# Nanobody variants against a DUF2241 domain-containing protein

The nanobody covers a surface of the DUF2241 domain-containing protein made of helical segments and neighbouring loops. Hydrophobic side chains share this patch with acidic residues and a lysine.

Target sequence: MSGVTDLQTLLATLEPKLLQGEFVFAAAPPDSMEACILLKPLGVFAEAEGLTVILPTDVGAKTGWPLSSPCRCISMTVHSSLEAVGLTAAMAGALAAQGISANVIAGYYHDHIFVPAKDAERAIATLRALAQDAAATR

Starting nanobody: QLQLVESGGGLVQAGGSMRLSCAASGFADNYLIGWHRQAPGKQRELVAKIFPDVTLYDDSVKGRFTISRDNTKNTVYLQMNSLKVEDTAVYYCAARDVSRESAADYWGQGTQVTVSS

In silico complex, binder last:
């Protein structure tokens, strides 16, 4: 099955990289897009309640907006297709098995996973093990 | 009802420096604050913005103008160096409360800056 083979290849070549810096998800008011863009966020997502904005923790702390707990970002350097099947489920499943909360963002070029800052080292070790296991079973 | 009062304008020779002040009545921390200017016969144009301490400048003033804020005085400044005749305009301070869903813009009355050759 090409779908299973494609998933195994994606997993085996998954190259997780823990990005420098700490981030927060901030809750900005709906009409604050100009302010959000000024802050040069990692991302902005419009929701019915307002804008979710991903910012460095120090930047987010200065906004006065409600903030998540701090998180770290793990980027997968492999280029994944937005149409790939099972990759997100496998990564999120592996993290869930370790009791690690994950917020997965499938970018145009790469997948990114935000995890609680306290779990960052365990999270990247888990994803590396997932890739190593997939490579071993090919 | 945010009150904005600009000051510091006047006459200055080309190449000179001037600092404008925008005093706010109390809510500068949660405001996106900017300086705009309007030369005679021209549309009002953005000069600089700040929120909370991140800045943005129009290309025509980069490297010459610096926007800053003093939270203890509820004041935003525009330091203008290497002034050119082309910088002659009425300068307006503007603010928008970005903690509110439908925030209105607030504008000051403006302060004249005249750069002579």
């Amino acid at each position: 099955m090409s779908g299973v083979t494609d998933l195994q290849t994606l997993l085996a070549t998954l190259e997780p990289k823990l990005l420098q810096g700490e981030f927060v998800f901030a809750a900005a008011p709906p009409d604050s897009m100009e302010a959000c863009i000024l802050l040069k966020p990692l991302g902005v997502f419009a929701e019915a309640e307002g804008l979710t904005v991903i910012l460095p923790t120090d930047v987010g702390a200065k906004t006065g907006w409600p903030l998540s707990s701090p998180c770290r970002c793990i980027s997968m350097t492999v280029h994944s297709s937005l149409e790939a099947v099972g990759l997100t489920a496998a990564m999120a499943g592996a993290l869930a098995a370790q009791g690690i909360s994950a917020n997965v963002i499938a970018g145009y070029y790469h997948d990114h996973i935000f995890v609680p800052a306290k779990d960052a080292e365990r999270a990247i070790a888990t994803l590396r093990a997932l890739a190593q296991d997939a490579a071993a079973t090919r | 009802q945010l009150q904005l009062v600009e000051s510091g304008g006047g006459l200055v020779q080309a190449g000179g420096s001037m600092r404008l002040s925008c005093a706010a009545s109390g809510f500068a921390d949660n405001y996106l604050i900017g300086w705009h200017r309007q030369a005679p016969g021209k549309q009002r144009e953005l000069v600089a913005k700040i929120f909370p301490d991140v800045t943005l400048y129009d290309d025509s003033v980069k490297g010459r103008f610096t926007i800053s804020r003093d939270n203890t005085k509820n004041t935003v400044y525009l330091q203008m160096n290497s002034l050119k005749v082309e910088d002659t305009a009425v300068y307006y301070c503007a603010a928008r409360d970005v903690s509110r869903e439908s925030a209105a813009d607030y504008w000051g009355q403006g302060t004249q800056v005249t750069v002579s050759s």

Numbering is sequential along each chain and follows no antibody scheme. At the start, the binder's CDR2 lies against target A35, L38, L39, K62, T63 and W65, while CDR3 reaches target P30, D31, A35 and W65. Target E34 meets L32 of CDR1 and forms salt bridges with binder K49 and R96.

All structures and outcomes here are computed predictions, plausible but not verified by measurement. Each variant is built on the incumbent, the best design so far, and compared with it.

## E101->R and S102->D

Carrying E101->R and S102->D, the complex is predicted to be about as stable as the starting one, and neither mutation is kept. In CDR3, arginine rests against target P30 as glutamate does. D102 retains the backbone hydrogen bond to target D31, although it brings a like charge close to that residue. Both contacts seem to tolerate a change of side chain, unless opposing effects cancel.

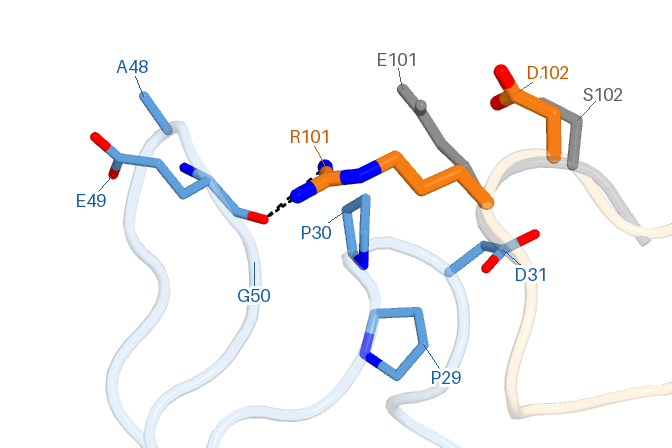
E101->R and S102->D near target P29, P30, D31 and E49, with old side chains in gray, new ones in orange and target residues in blue. Throughout, dashed lines are the polar contacts of just the one model drawn; the discussion ignores those that don't recur across predictions.

## V54->A

V54->A is a predicted improvement and gives the new incumbent. This CDR2 position touches target L38 and L39 with either side chain. Elsewhere, binder K49 gains contact with target L38, and binder R96 loses its salt bridge to target E34. The smaller alanine may let CDR2 settle more comfortably against the helix.

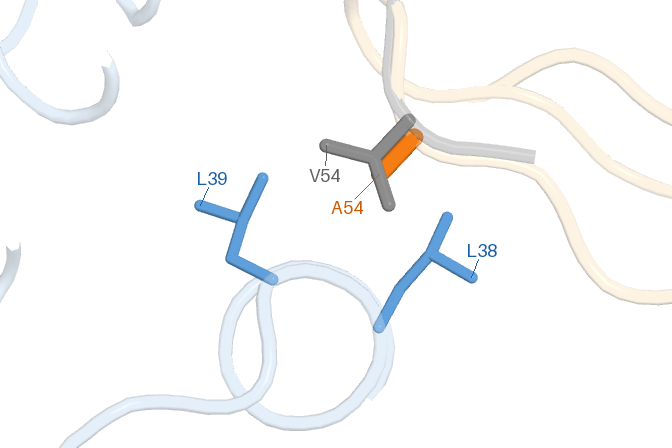
V54->A beside target L38 and L39.

## P52->I

With P52->I, the modelled interaction is reinforced, and the mutation is carried forward. Proline at this CDR2 position meets only target K62. Isoleucine also reaches target T63, which binder F51 no longer touches. A branched hydrocarbon side chain probably covers the nonpolar parts of these residues better than the compact proline ring.

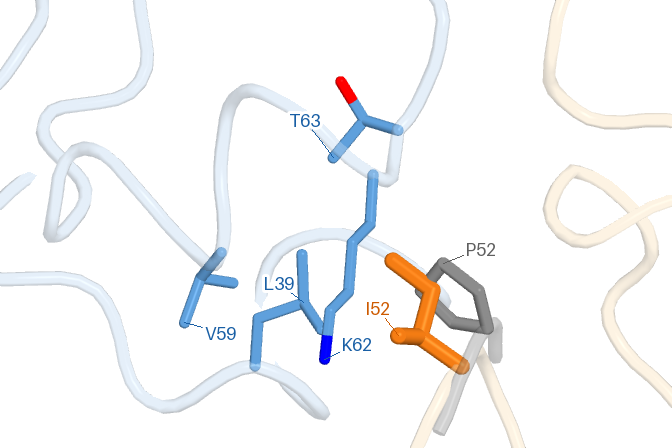
P52->I with target L39, V59, K62 and T63.

## D53->G and L56->Y

D53->G and L56->Y on the binder leave predicted binding level with the incumbent, which stays. In CDR2, glycine gives up the salt bridge to target K62 and makes no lasting contact, while tyrosine only grazes target L38, as leucine does. The salt bridge appears dispensable, though the paired mutation could mask a cost.

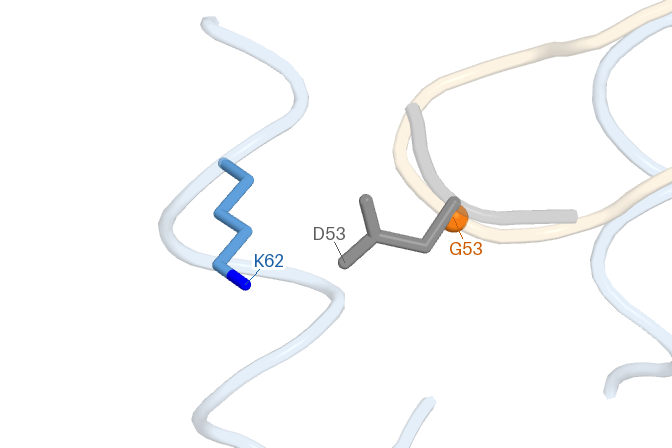
D53->G beside target K62.

## R100->F

The verdict on R100->F is neutral for predicted binding, so it is not kept. Arginine in CDR3 only brushes target P29 and D31, whereas phenylalanine lies along A27, A28, P29 and P30. Binder L56 also gains contact with target L38. In exchange, the backbone hydrogen bonds from binder V98 to target W65 and from binder S102 to target D31 disappear, and binder E101 leaves target P30. The gains and losses plausibly offset each other.

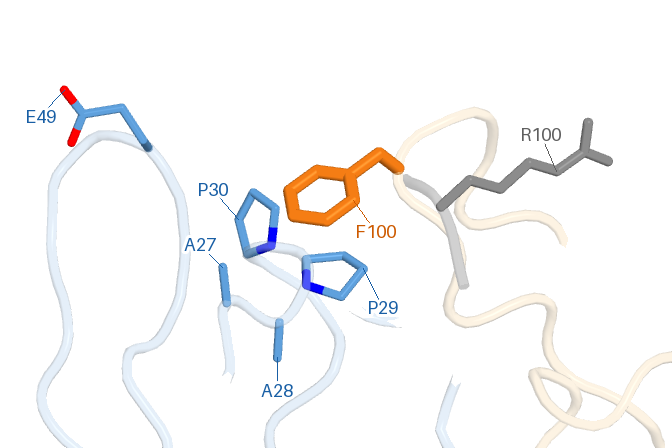
R100->F with target A27, A28, P29, P30 and E49.

## L32->I and R100->L

Swap in L32->I and R100->L, and the nanobody is predicted to bind more weakly, so both are dropped. I32 in CDR1 extends its contact from target E34 to A35 and L38, and binder L56 also meets L38. L100 loses arginine's faint contact with the target, and binder V98 and S102 again lose their backbone hydrogen bonds. This variant alone cannot assign the cost to either mutation.

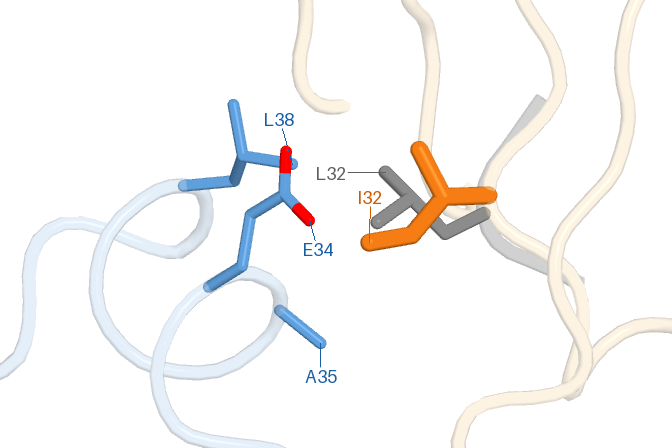
L32->I beside target E34, A35 and L38.

## L32->H

Carrying L32->H, the modelled complex appears less stable than the incumbent, and leucine stays. Like isoleucine, histidine touches target A35 and L38 as well as E34, and binder S102 loses its backbone hydrogen bond to target D31. A polar ring may fit poorly against these nonpolar residues. Touching more of the target does not necessarily mean fitting it better.

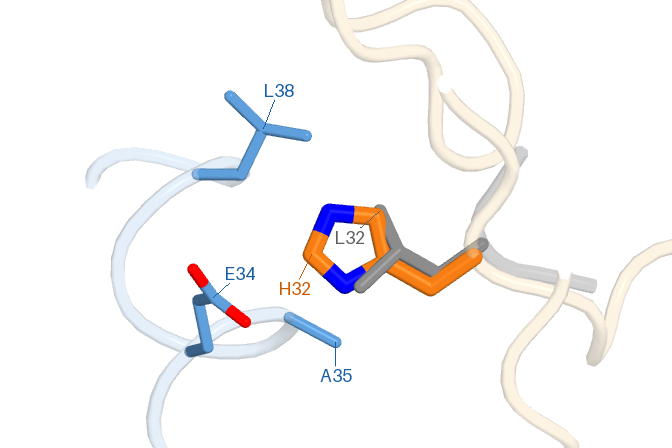
L32->H beside target E34, A35 and L38.

## D29->Y and F51->L

Together, D29->Y and F51->L are a predicted improvement, and both join the incumbent. In CDR1, tyrosine rests against target K62, which aspartate scarcely reaches. In CDR2, leucine keeps target A35 and L39 and trades W65 for L38.

Around them, binder I52 gains target L39 and V59, and binder N30 gains target T63. Binder K49 loses its packing against target E34, and binder D53 its salt bridge to target K62. Better hydrophobic fit may outweigh those losses, but neither mutation can be credited alone.

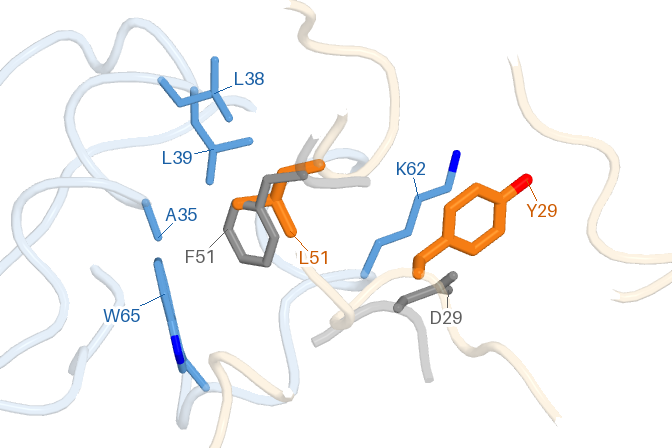
F51->L and D29->Y with target A35, L38, L39, K62 and W65.

## Y29->L and R100->F

With Y29->L and R100->F, the predicted interaction is undermined, and the incumbent stands. Leucine still meets target K62, while F100 only skims target P29 and D31. Binder I52 loses target V59, and binder S99 loses target G64. Since R100->F alone is neutral in an earlier background, suspicion falls on the loss of tyrosine, whose flat ring may suit the lysine's long side chain.

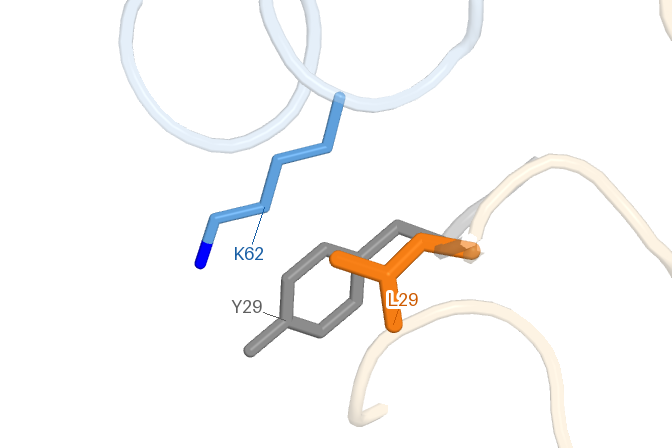
Y29->L beside target K62.

## D53->W and V98->L

D53->W and V98->L on the binder send predicted binding far below the incumbent's, and neither is kept. Beforehand, D53 hardly contacts target K62, while V98 in CDR3 sits against target A35 and W65 and makes a backbone hydrogen bond to W65. The variant cannot be placed reliably on the target, so its contacts are unknown. Added bulk at either position could be responsible.

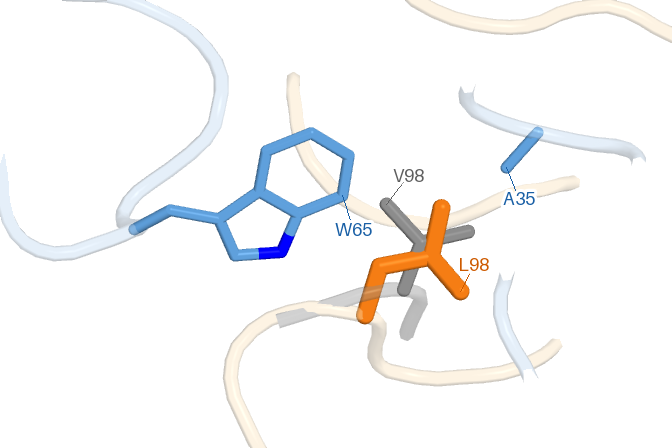
V98->L with target A35 and W65.

## I52->T

The computed verdict on I52->T is destabilizing for binding, so isoleucine stays. Isoleucine spans target L39, V59, K62 and T63, of which threonine keeps only K62. Binder D53 regains its salt bridge to K62 and binder L56 meets target L38, without making up the difference. A shorter side chain bearing a hydroxyl probably suits this largely nonpolar site less well.

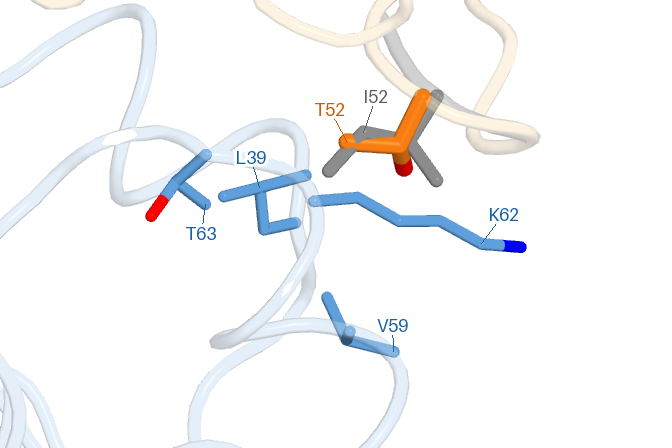
I52->T with target L39, V59, K62 and T63.

## I52->W and S102->K

Swap in I52->W and S102->K, and the nanobody is expected to be a far weaker binder, leaving the incumbent in place. No dependable arrangement of the complex emerges to compare with the packing of I52 or the backbone hydrogen bond from S102 to target D31. Tryptophan may be too large for the space by target L39 and V59, although this pair does not separate the mutations.

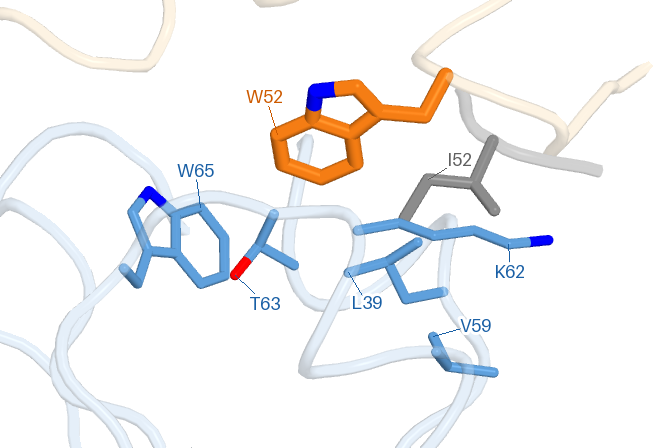
I52->W with target L39, V59, K62, T63 and W65.

## L51->K and V98->I

Carrying L51->K and V98->I, the complex is predicted to be far less stable than the incumbent, and both are discarded. The binding geometry is too uncertain to give new contacts. Lysine would put a charge where leucine meets target A35, L38 and L39, which is likely to be costly. Isoleucine at position 98 could also crowd target A35 and W65.

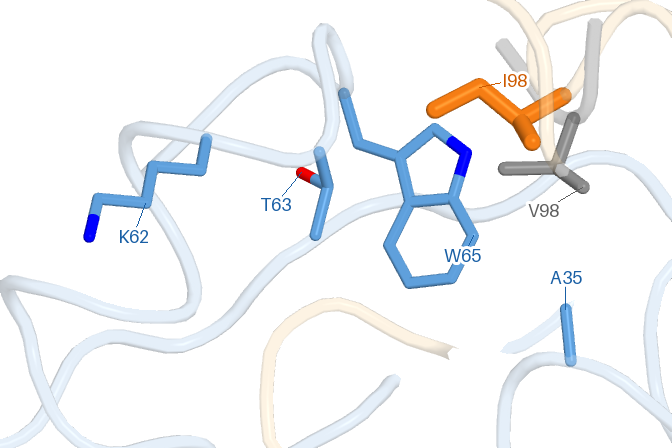
V98->I, with the variant laid onto the earlier design's pose, near target A35, K62, T63 and W65.

## I52->V

I52->V amounts to a neutral change in predicted binding and is not adopted. Valine keeps target L39 and K62 but gives up V59 and T63, so those last contacts appear nonessential. Valine and threonine are similar in shape, yet only valine matches isoleucine. This suggests that nonpolar character, and perhaps the contact with L39, matters more than full reach.

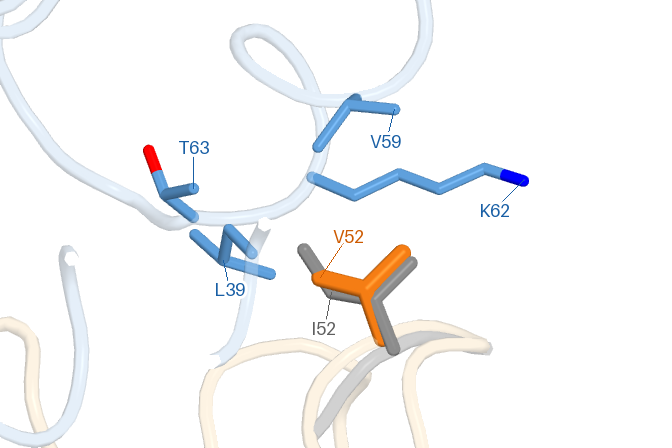
I52->V with target L39, V59, K62 and T63.

## V98->M

Due to V98->M, the modelled interaction is weakened, and valine stays. Methionine keeps target A35 and the backbone hydrogen bond to W65, and reaches S32, but no longer nestles against W65. Binder N30 gains a hydrogen bond to the backbone of target T63. Binder I52 loses target V59, and binder R96 loses the salt bridge to target E34 that is present again in the incumbent. The longer side chain may fit this spot less snugly.

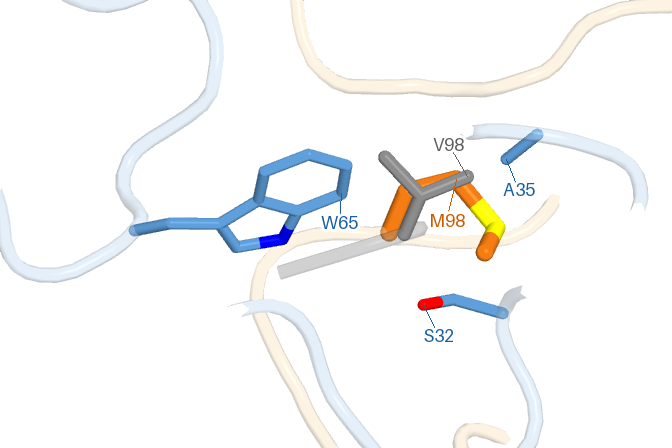
V98->M with target S32, A35 and W65.

## A54->S

A54->S on the binder leaves predicted binding flat, so alanine remains. Serine preserves the contacts with target L38 and L39 and adds a hydrogen bond to the backbone of L38. That bond may only repay the cost of taking the hydroxyl out of water. The result fits a preference for a small residue here.

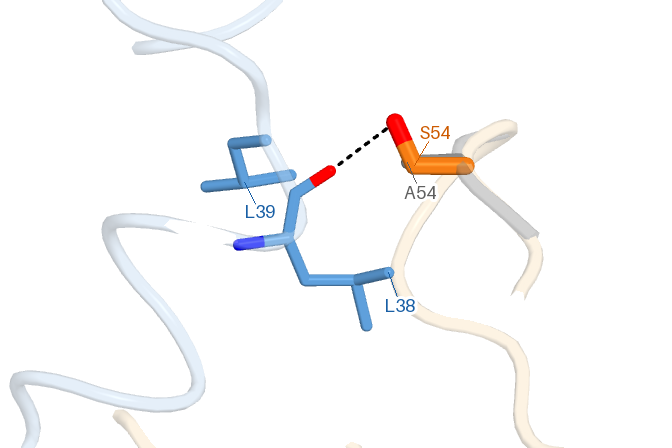
A54->S beside target L38 and L39.

## S102->K

The verdict on S102->K is neutral for predicted binding, and the incumbent is unchanged. Lysine keeps the backbone hydrogen bond to target D31 and forms no salt bridge with it. Because this mutation is tolerated alone, the large loss with I52->W and S102->K most likely comes from the tryptophan.

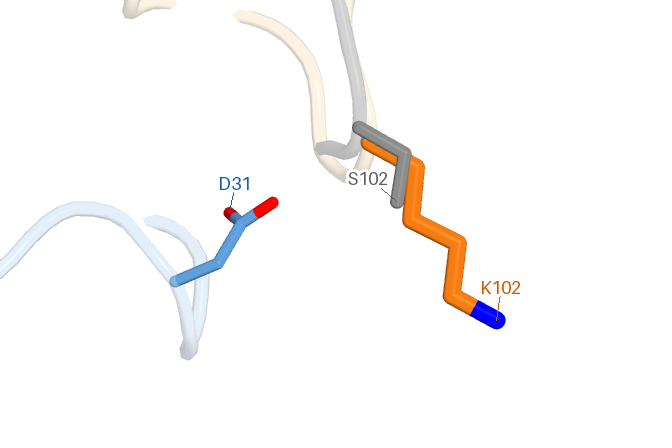
S102->K beside target D31.

## L51->W

Swap in L51->W, and the nanobody ends up a far weaker binder in the prediction, so leucine is retained. Tryptophan keeps target A35 and L39 but exchanges L38 for T63 and W65. Binder N30 loses target T63, and binder I52 loses target L39 and V59. The large ring touches the same residues as the starting phenylalanine and appears to displace its neighbours from the surface.

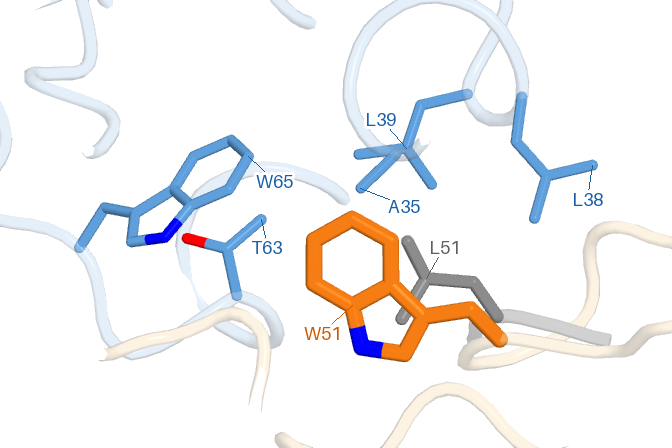
L51->W with target A35, L38, L39, T63 and W65.

## D29->Y, F51->L, P52->I and V54->A together

The best design overall carries these four mutations. It is predicted to bind far better than the starting nanobody, and its interface is modelled with confidence.

Final nanobody: QLQLVESGGGLVQAGGSMRLSCAASGFAYNYLIGWHRQAPGKQRELVAKILIDATLYDDSVKGRFTISRDNTKNTVYLQMNSLKVEDTAVYYCAARDVSRESAADYWGQGTQVTVSS

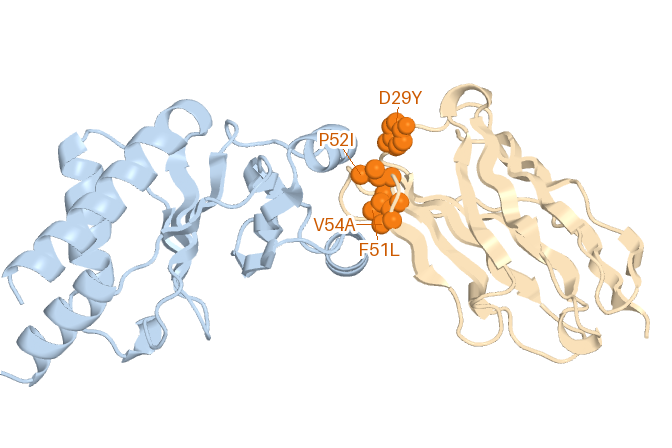
The whole final complex, with the target in pale blue, the binder in pale orange and the side chains that differ from the start as orange spheres.

## What this target wants from a binder

The predictions favor modestly sized, nonpolar CDR2 side chains against the target's helices. Binder position 51 does well with leucine against target A35, L38 and L39. Position 52 suits isoleucine or valine, reaching target L39 and K62, and position 54 suits something small, either alanine or serine. In CDR1, the favored residues are leucine at 32 and tyrosine at 29, though the tyrosine's gain is seen only together with L51.

In CDR3, the predictions favor valine at 98 against target A35 and W65. Binder K49 and R96 form salt bridges with target E34 in the final model, but neither is tested by mutation. Positions 100 to 102 accept several substitutions without benefit, and position 102 holds target D31 through a backbone hydrogen bond.

The changes to avoid, by these predictions, are tryptophan at 51 and probably 52, threonine at 52, histidine at 32 and methionine at 98. A charge at 51 and other enlargements at 98 are also suspect, although they appear only in paired mutations.